# Reading an antibody interface with limonene-1,2-epoxide hydrolase

The target was limonene-1,2-epoxide hydrolase from Actinomycetes: MSNEAVVRAFLKGMEQPLSKVPAHLRASMTDDAVWGNSGFPPCVGIEDIVSKHEMSGEVFGDYVLTAEVFHLAEGPDGVVFTERVDVGRTQAGEEILTVQVVGVFEVRDGKIARWTDYFDPRGLLAGLSELPDVEAYFTGKK

The starting binder was an antibody Fv: VH: QVQLQESGPGLVKPSETLSLTCTVSGFSLDFLVIHWVRQAPGKGLEWLGVILFSGFTVYNTPFTSRLTISVDTSKNQFSLKLSSVTAADTAVYYCARGYSGAFDHWGQGTLVTVSS VL: EIVLTQSPDFQSVTPKEKVTITCRASQNVYDSLHWYQQKPDQSPKLLIKHADELVSGIPSRFSGSGSGTDFTLTINSLEAEDAATYYCQQSNTPPATFGQGTKLEIK

Folding the sequences together gives this model.
Amino acid sequence: MSNEAVVRAFLKGMEQPLSKVPAHLRASMTDDAVWGNSGFPPCVGIEDIVSKHEMSGEVFGDYVLTAEVFHLAEGPDGVVFTERVDVGRTQAGEEILTVQVVGVFEVRDGKIARWTDYFDPRGLLAGLSELPDVEAYFTGKK
Amino acid sequence: QVQLQESGPGLVKPSETLSLTCTVSGFSLDFLVIHWVRQAPGKGLEWLGVILFSGFTVYNTPFTSRLTISVDTSKNQFSLKLSSVTAADTAVYYCARGYSGAFDHWGQGTLVTVSS
Amino acid sequence: EIVLTQSPDFQSVTPKEKVTITCRASQNVYDSLHWYQQKPDQSPKLLIKHADELVSGIPSRFSGSGSGTDFTLTINSLEAEDAATYYCQQSNTPPATFGQGTKLEIK
């Protein structure tokens, strides 16, 4: 399976209620994987990555995040770049967040070893008047 | 070997502020999620709010004007303050770890009585 | 907020019998419903998560079923130590809410 195909399958498998995502993460990521978000301290290791994903469900409920991929390309070193829009919806279909994302993925042995998303955190806040402050969520500041 | 332990004064006068702490051990702290839940004597469970180890909080709507939940990461302690208490705030107060929407570890609880 | 209504409020039960407790949600919570046991003077203990996932260390006589708005906790061969109050809790939509509780007592 090409690195592009691995990344496409990974993003597709994320499209389920947050409570079901941990199993997908464990099956699809390396044990030592690194997850990064817009320059915040990275999350290192599969157990911490799973914990961070479960944490968002404690705040936002058991929503579904879907990715619309506009462009996906593999560079010379096998690194995969994506341009996408991620949309969070309640299981009833109500949109609760929308964010434009550029993501960078490294694949090792058919699994995601590095996943770094770049996005504007302020864009999340602008779309979600009743949601918690996204900057505070990532940094722990008010 | 995950442990949560609540502590506080036990008795609070009406109109004053109830203050509690929850001390946590045995967890990786970077992504710890702590909920506060209370139970009036002989009654059911009521969710008060949640705090992430980062300090980010969400409160149950009836409590937003009176409730403050905070964390001191240097001490692995979470705190709850409830202002302007009345007899209706008499309850056992629990802290609990959130995990995938459920509460999988609970402290022993601490009774707070609001009485003149 | 989502209201959870349990039935029955109270049940007197005989050991070895099958016991069924229900929880009805006022709105669809999908499978984001969890069950707790609380014995007198103790904190709640998680039994079942996500409708039907038995928590590690919980006896296999406990099981959960349902989805959407109607959920069931079953104890297939009641033991004396199962006398407790049982609560359901939903996590689909903040705020987290609990059912009013079902008290089981041993005859």
């Amino acid at each position: 399976m090409s690195n592009e195909a691995v990344v496409r399958a990974f993003l597709k498998g994320m499209e389920q209620p947050l409570s079901k995502v941990p199993a997908h993460l464990r099956a699809s990521m390396t044990d030592d994987a690194v997850w990064g978000n817009s320059g915040f301290p990275p999350c290192v290791g599969i157990e911490d990555i799973v914990s961070k994903h479960e944490m968002s469900g404690e705040v936002f409920g058991d929503y579904v995040l879907t990715a619309e991929v506009f462009h996906l390309a593999e560079g010379p070193d096998g690194v995969v770049f994506t341009e996408r829009v991620d949309v969070g919806r309640t299981q009833a279909g109500e949109e609760i967040l929308t964010v434009q994302v550029v993501g960078v993925f490294e694949v090792r042995d058919g699994k995601i070893a590095r996943w770094t998303d770049y996005f504007d955190p302020r864009g999340l806040l602008a779309g979600l008047s009743e949601l918690p402050d996204v900057e505070a969520y990532f940094t722990g500041k008010k | 070997q995950v442990q949560l332990q609540e502590s506080g004064p036990g008795l609070v006068k009406p109109s004053e502020t109830l203050s509690l702490t929850c001390t946590v051990s045995g967890f990786s702290l970077d992504f710890l999620v702590i909920h506060w839940v209370r139970q009036a004597p002989g009654k059911g469970l009521e969710w008060l709010g949640v705090i992430l180890f980062s300090g980010f909080t969400v409160y149950n709507t009836p409590f937003t004007s009176r409730l403050t939940i905070s964390v001191d990461t240097s001490k692995n302690q979470f705190s709850l303050k409830l202002s302007s208490v009345t007899a209706a705030d008499t309850a056992v107060y629990y802290c609990a770890r959130g995990y995938s929407g459920a509460f999988d570890h609970w402290g022993q609880g601490t009774l707070v009585t609001v009485s003149s | 907020e989502i209201v959870l209504t349990q039935s029955p409020d109270f049940q007197s039960v005989t050991p070895k019998e099958k016991v069924t407790i229900t929880c009805r949600a006022s709105q669809n919570v999908y499978d984001s419903l969890h069950w707790y046991q609380q014995k007198p003077d103790q904190s709640p203990k998680l039994l079942i998560k996500h409708a039907d996932e038995l928590v590690s260390g919980i006896p296999s006589r406990f099981s959960g079923s349902g989805s959407g708005t109607d959920f069931t906790l079953t104890i297939n061969s009641l033991e004396a130590e199962d006398a407790a109050t049982y609560y359901c809790q939903q996590s689909n939509t903040p705020p987290a809410t609990f059912g009013q509780g079902t008290k089981l007592e041993i005859k």

Residues are numbered sequentially along each chain, not by an antibody scheme. All structures and effects on binding were computed rather than measured, so they are at best reasonable guesses.

The site centred on a target helix carrying Met55, Glu58 and Val59. Heavy-chain Phe31, Leu52 and Phe56 lay along it, while heavy-chain His35 and the CDR-H3 backbone hydrogen-bonded to target Glu58. The light chain met target Lys20 and the loops bearing target Asp62 and Gln91. Each mutant was made from, and compared with, the incumbent, meaning the best design so far.

## CDR-L1 at the Gln91 loop and the heavy chain along the helix

The light-chain Y30T mutant was predicted to bind far worse than the starting design. In CDR-L1, Tyr30 had rested against target Gln91 and hydrogen-bonded to its backbone. With threonine, the antibody could not be placed reliably, leaving no new contacts to inspect. Threonine branches right beside the backbone, which may have suited this loop poorly.

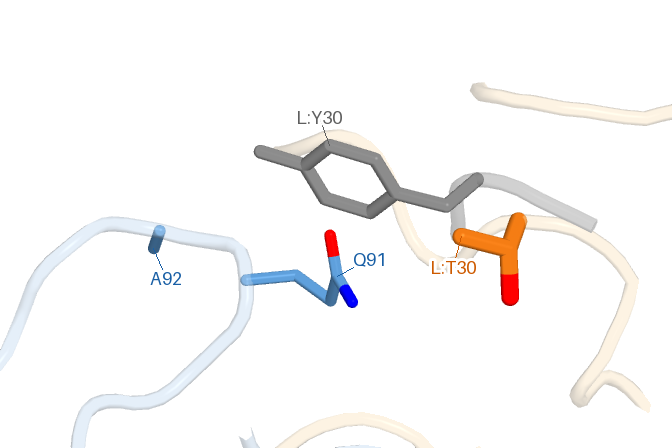
Light-chain Y30T is shown near target Gln91 and Ala92, with the old side chain gray, the new one orange and target residues blue. Here and below, any dashes link polar atoms that lie close in one sampled model; only those that persist from model to model count as bonds in the text.

Heavy-chain S100Y, in CDR-H3, was predicted to destabilize the complex. Ser100 had bonded to target Glu58 through its backbone, and the mutant's binding position was uncertain. Tyrosine offers the same backbone group, so its large ring perhaps made that group harder to position.

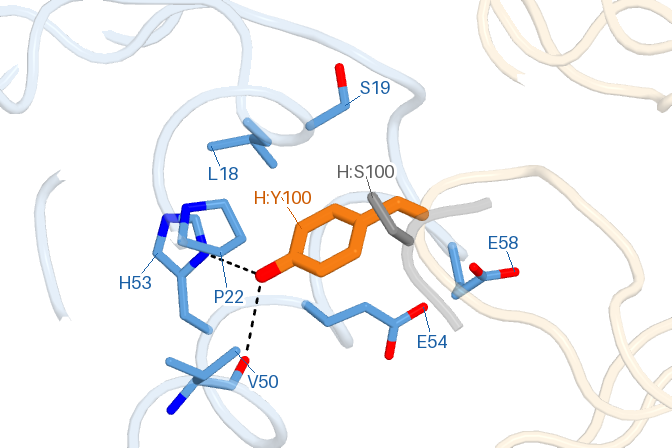
Heavy-chain S100Y is shown with target Ser19, Glu54 and Glu58.

Heavy-chain F31V was predicted to bind far worse. In CDR-H1, Phe31 had spread across target Cys43, Asp48, Ser51, Lys52 and Met55, whereas valine gave no dependable arrangement. Valine is also hydrophobic, but it was probably too short to cover so broad a surface.

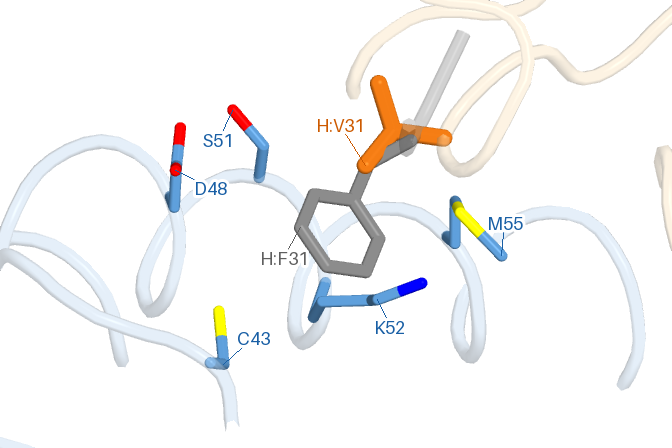
Heavy-chain F31V is shown with target Cys43, Asp48, Ser51, Lys52 and Met55.

Light-chain Y30G was predicted to bind better and became the incumbent. Glycine only grazed target Gln91, giving up the tyrosine's packing and hydrogen bond, and light-chain His50 lost its contact with target Ser19. These losses did not explain the gain. Glycine can adopt backbone angles that are difficult for tyrosine and especially for threonine, so loop shape may have mattered more than direct contact.

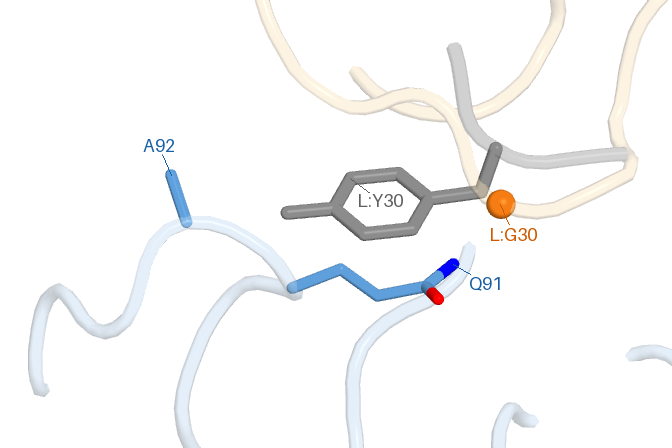
Light-chain Y30G is shown beside target Gln91 and Ala92.

## The CDR-H2 flank and the stretch from Glu58 to Asp62

A mutant combining heavy-chain F56I with light-chain G30W and L33I was predicted to destabilize the complex severely. Heavy-chain Phe56, in CDR-H2, had leaned on target Val59 and Leu131 in the incumbent. In CDR-L1, Gly30 had skimmed target Gln91, and Leu33 had no consistent target partner. No trustworthy complex emerged, and this mutant alone could not show which substitution was responsible.

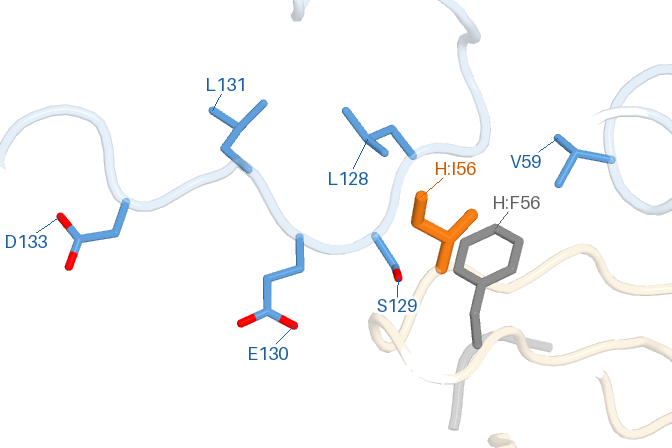
Heavy-chain F56I is shown with target Val59, Leu128, Leu131 and Asp133.

With heavy-chain G55W, the antibody was predicted to bind far worse. Gly55 in CDR-H2 had only brushed target Lys142, and the mutant had no well-defined placement. Sparse contact need not mean free space: the indole may have crowded the target, or the loop may have needed glycine's flexibility.

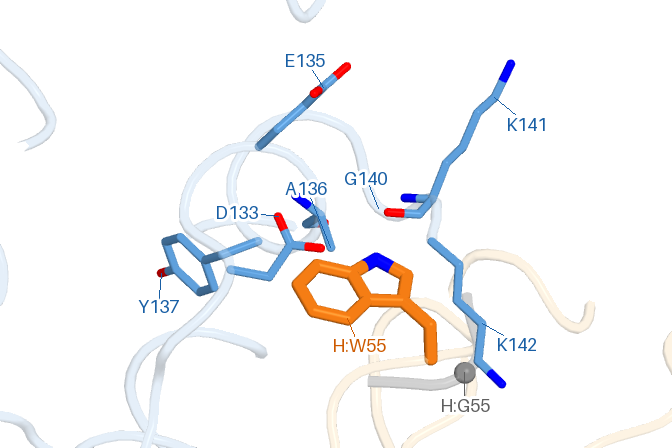
Heavy-chain G55W is laid onto the incumbent's pose, near target Ala136, Tyr137 and Lys142.

Light-chain S91R, in CDR-L3, was predicted to bind worse. Serine had made only glancing contact with target Gly61 and Asp62. Arginine hydrogen-bonded to the backbone of target Gly57 and lay against target Glu58 in a salt bridge, while light-chain His50 regained target Ser19. The added contacts did not account for the result. Possibly they failed to repay the cost of stripping water from arginine beside a glutamate that already had partners.

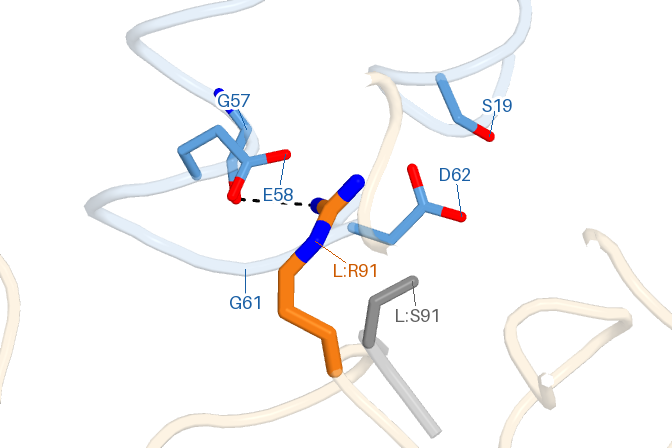
Light-chain S91R is shown with target Gly57, Glu58, Gly61 and Asp62.

Heavy-chain G55R was predicted to destabilize the complex greatly. Glycine's faint contact with target Lys142 gave way to an unresolved binding mode. Arginine might have repelled that lysine, but uncharged tryptophan had also fared badly, so a need for a small or flexible residue fitted both mutants better.

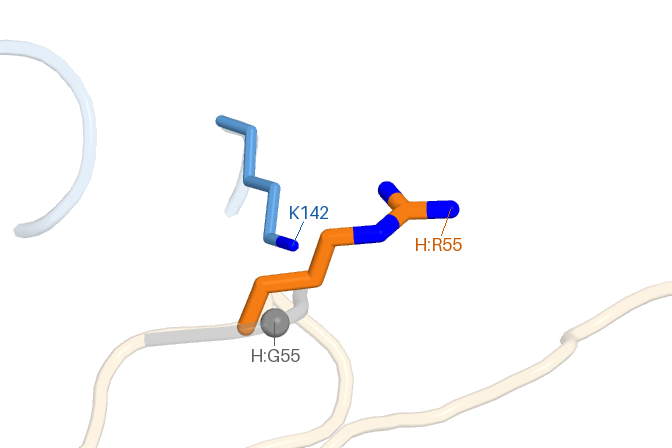
Heavy-chain G55R is laid onto the incumbent's pose beside target Lys142.

Together, heavy-chain G98K and G101K and light-chain N92K were predicted to make the antibody bind far worse. In CDR-H3, Gly98 had sat just within reach of target Glu58, and the Gly101 backbone had bonded to it. Light-chain Asn92 had hydrogen-bonded to target Asp62 and Gln91. The mutant could not be positioned with any certainty. Lysines might seem suited to this acidic patch, but their bulk may have disrupted the fit, and none could be blamed individually.

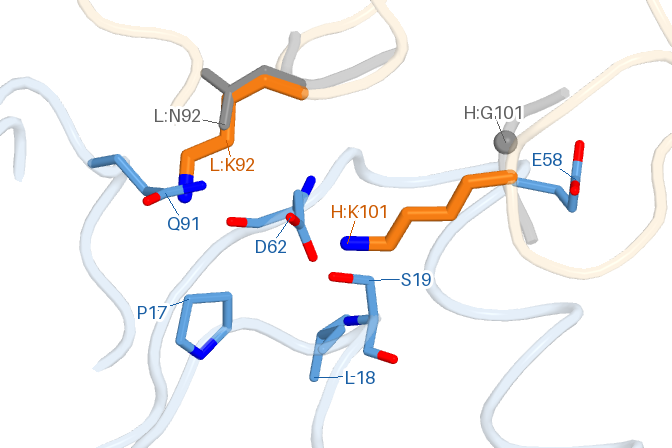
Light-chain N92K and heavy-chain G101K are laid onto the incumbent's pose, with target Ser19, Glu58, Asp62 and Gln91.

The light-chain P94L mutant was predicted to bind much worse. Pro94 in CDR-L3 had nestled against target Phe60 and Gly61, and leucine yielded no reliable structure of the complex. Proline restrains the backbone as well as offering a compact nonpolar surface, a combination that leucine presumably could not reproduce.

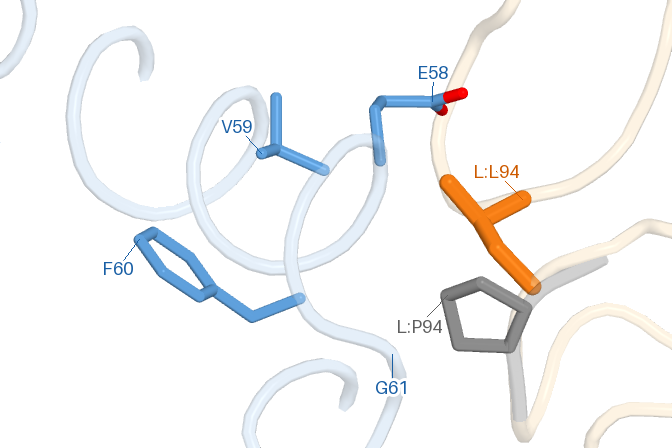
Light-chain P94L is laid onto the incumbent's pose, near target Val59, Phe60 and Gly61.

Heavy-chain F56I, this time alone, was predicted to destabilize the complex severely. The ring had covered target Val59 and Leu131, and without it the antibody's placement became doubtful. This substitution could therefore have sufficed to spoil the earlier combination, leaving the effects of light-chain G30W and L33I unknown. As at heavy-chain position 31, a branched aliphatic group seemed a poor replacement for a flat ring.

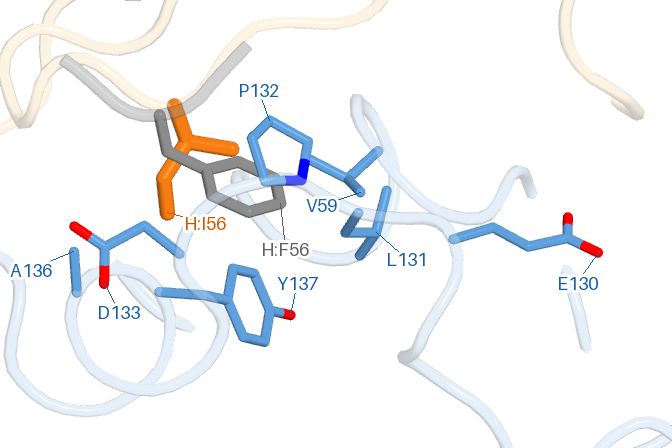
Heavy-chain F56I is shown with target Val59, Leu131, Pro132 and Tyr137.

## The Asp62 and Gln91 loops and the neighbouring helix

Light-chain N92A was predicted to bind far better, and it joined Y30G in the incumbent. Alanine kept the backbone-to-backbone hydrogen bond with target Asp62 but gave up asparagine's bond to target Gln91. Light-chain Asn28 now settled against that glutamine and bonded to its backbone, and heavy-chain Phe56 gained contact with target Tyr137. The smaller side chain may have let CDR-L1 approach the target loop more favorably.

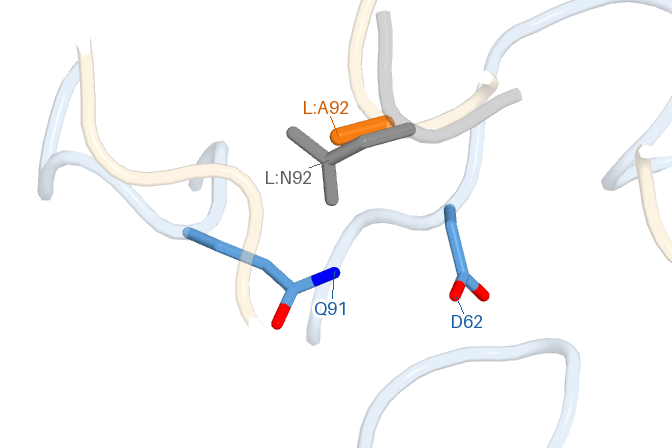
Light-chain N92A is shown with target Asp62 and Gln91.

Combining heavy-chain F56T with light-chain N28Y and G30T was predicted to destabilize the complex greatly. Heavy-chain Phe56 had by now been touching target Val59, Phe60, Ala136 and Tyr137. Light-chain Asn28 had engaged target Gln91 and Ala92, with light-chain Gly30 at the fringe of that contact. The mutant had no credible binding geometry. Earlier results made both threonines suspect, but the effects could not be separated.

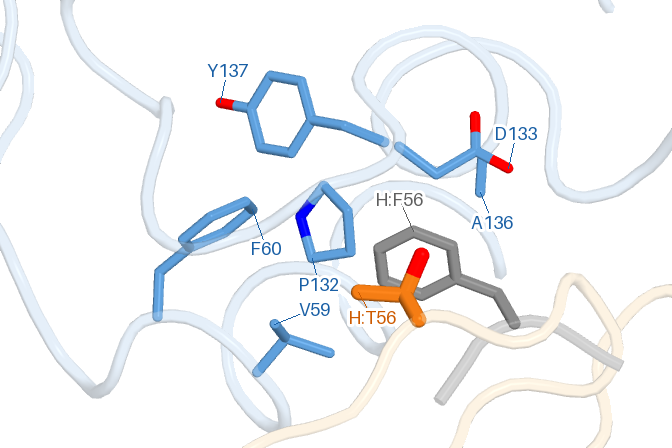
Heavy-chain F56T is shown with target Val59, Phe60, Ala136 and Tyr137.

The heavy-chain S100N mutant was predicted to bind about as well as the incumbent, which stayed in place. Asparagine preserved the backbone bond to target Glu58 and added contact with target Glu54, to no evident benefit. The position seemed to accept a modest polar side chain more readily than tyrosine.

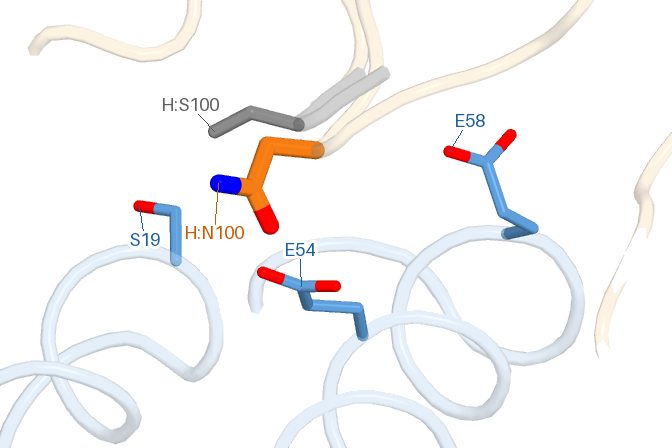
Heavy-chain S100N is shown with target Ser19, Glu54 and Glu58.

Heavy-chain L29S, L52I and S100N together were predicted to stabilize the complex, and all three were carried forward. Position 29 in CDR-H1 had no persistent target contact before or after. In CDR-H2, Leu52 had touched target Met55 and Val59, whereas isoleucine touched only Met55. Heavy-chain Asn100 retained the backbone bond to target Glu58. Elsewhere, heavy-chain Phe31 gained contact with target Lys52, and heavy-chain Ser54 bonded to the backbone of target Ala136. Since S100N alone had been neutral, the gain probably involved L29S, L52I or the combination, perhaps through small shifts in the loops.

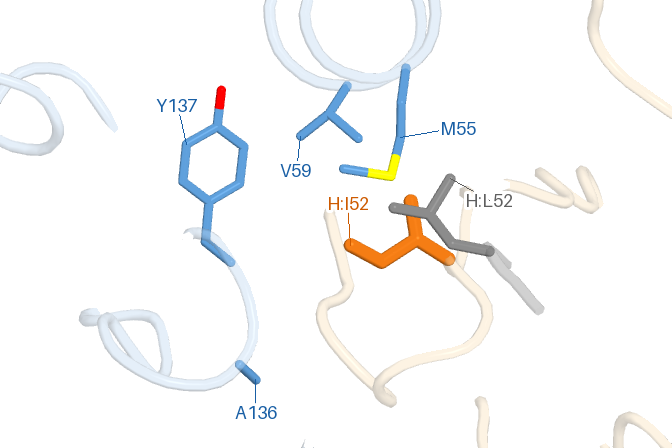
Heavy-chain L52I is shown with target Met55, Val59, Ala136 and Tyr137.

Light-chain A92H was predicted to bind far worse. Histidine kept the backbone bond with target Asp62, pressed against target Thr90 and Gln91, and bonded to the Gln91 backbone. However, light-chain Asn28 lost its own bond to that backbone and its packing against target Gln91 and Ala92. Histidine apparently displaced a more useful neighbour, consistent with alanine's earlier advantage over asparagine.

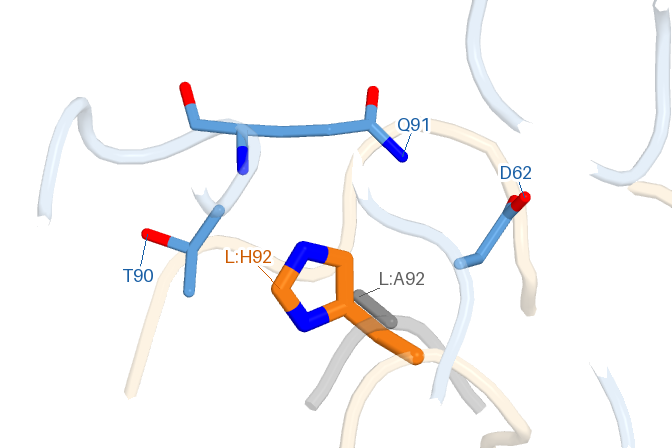
Light-chain A92H is shown with target Asp62, Thr90 and Gln91.

## The whole interface

The best design carried heavy-chain L29S, L52I and S100N with light-chain Y30G and N92A. It was predicted to bind far better than the start, and its interface was modelled with confidence.

Its sequence was: VH: QVQLQESGPGLVKPSETLSLTCTVSGFSSDFLVIHWVRQAPGKGLEWLGVIIFSGFTVYNTPFTSRLTISVDTSKNQFSLKLSSVTAADTAVYYCARGYNGAFDHWGQGTLVTVSS VL: EIVLTQSPDFQSVTPKEKVTITCRASQNVGDSLHWYQQKPDQSPKLLIKHADELVSGIPSRFSGSGSGTDFTLTINSLEAEDAATYYCQQSATPPATFGQGTKLEIK

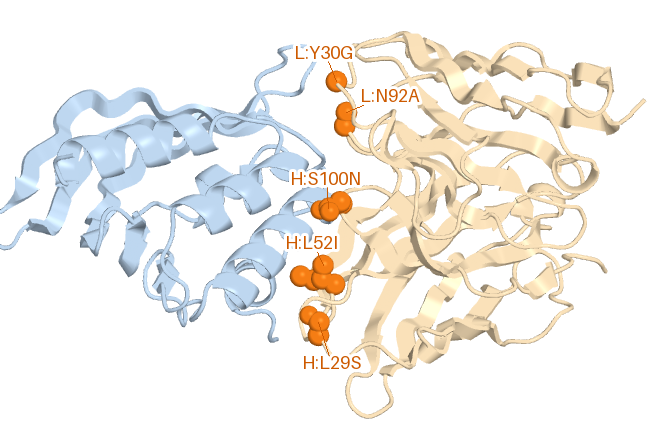
The whole final complex is shown with the target pale blue, the binder pale orange and the side chains that differ from the start as orange spheres.

The predictions favored aromatic rings at heavy-chain positions 31 and 56, facing the target surfaces around Ser51 and Val59 respectively, with an aliphatic residue at heavy-chain 52 against target Met55. Target Glu58 was held by heavy-chain His35 and the backbone of heavy-chain residues 99 to 101, with serine or asparagine at 100. On the light chain, they favored glycine at 30, proline at 94 and alanine at 92, which kept the backbone bond to target Asp62 while light-chain Asn28 engaged target Gln91.

They disfavored shrinking either ring, replacing heavy-chain Gly55 with a large residue, putting threonine at light-chain 30, and adding bulky or long basic side chains around target Glu58. At light-chain 91 and 92, small residues were predicted to bind better than larger ones that touched more of the target.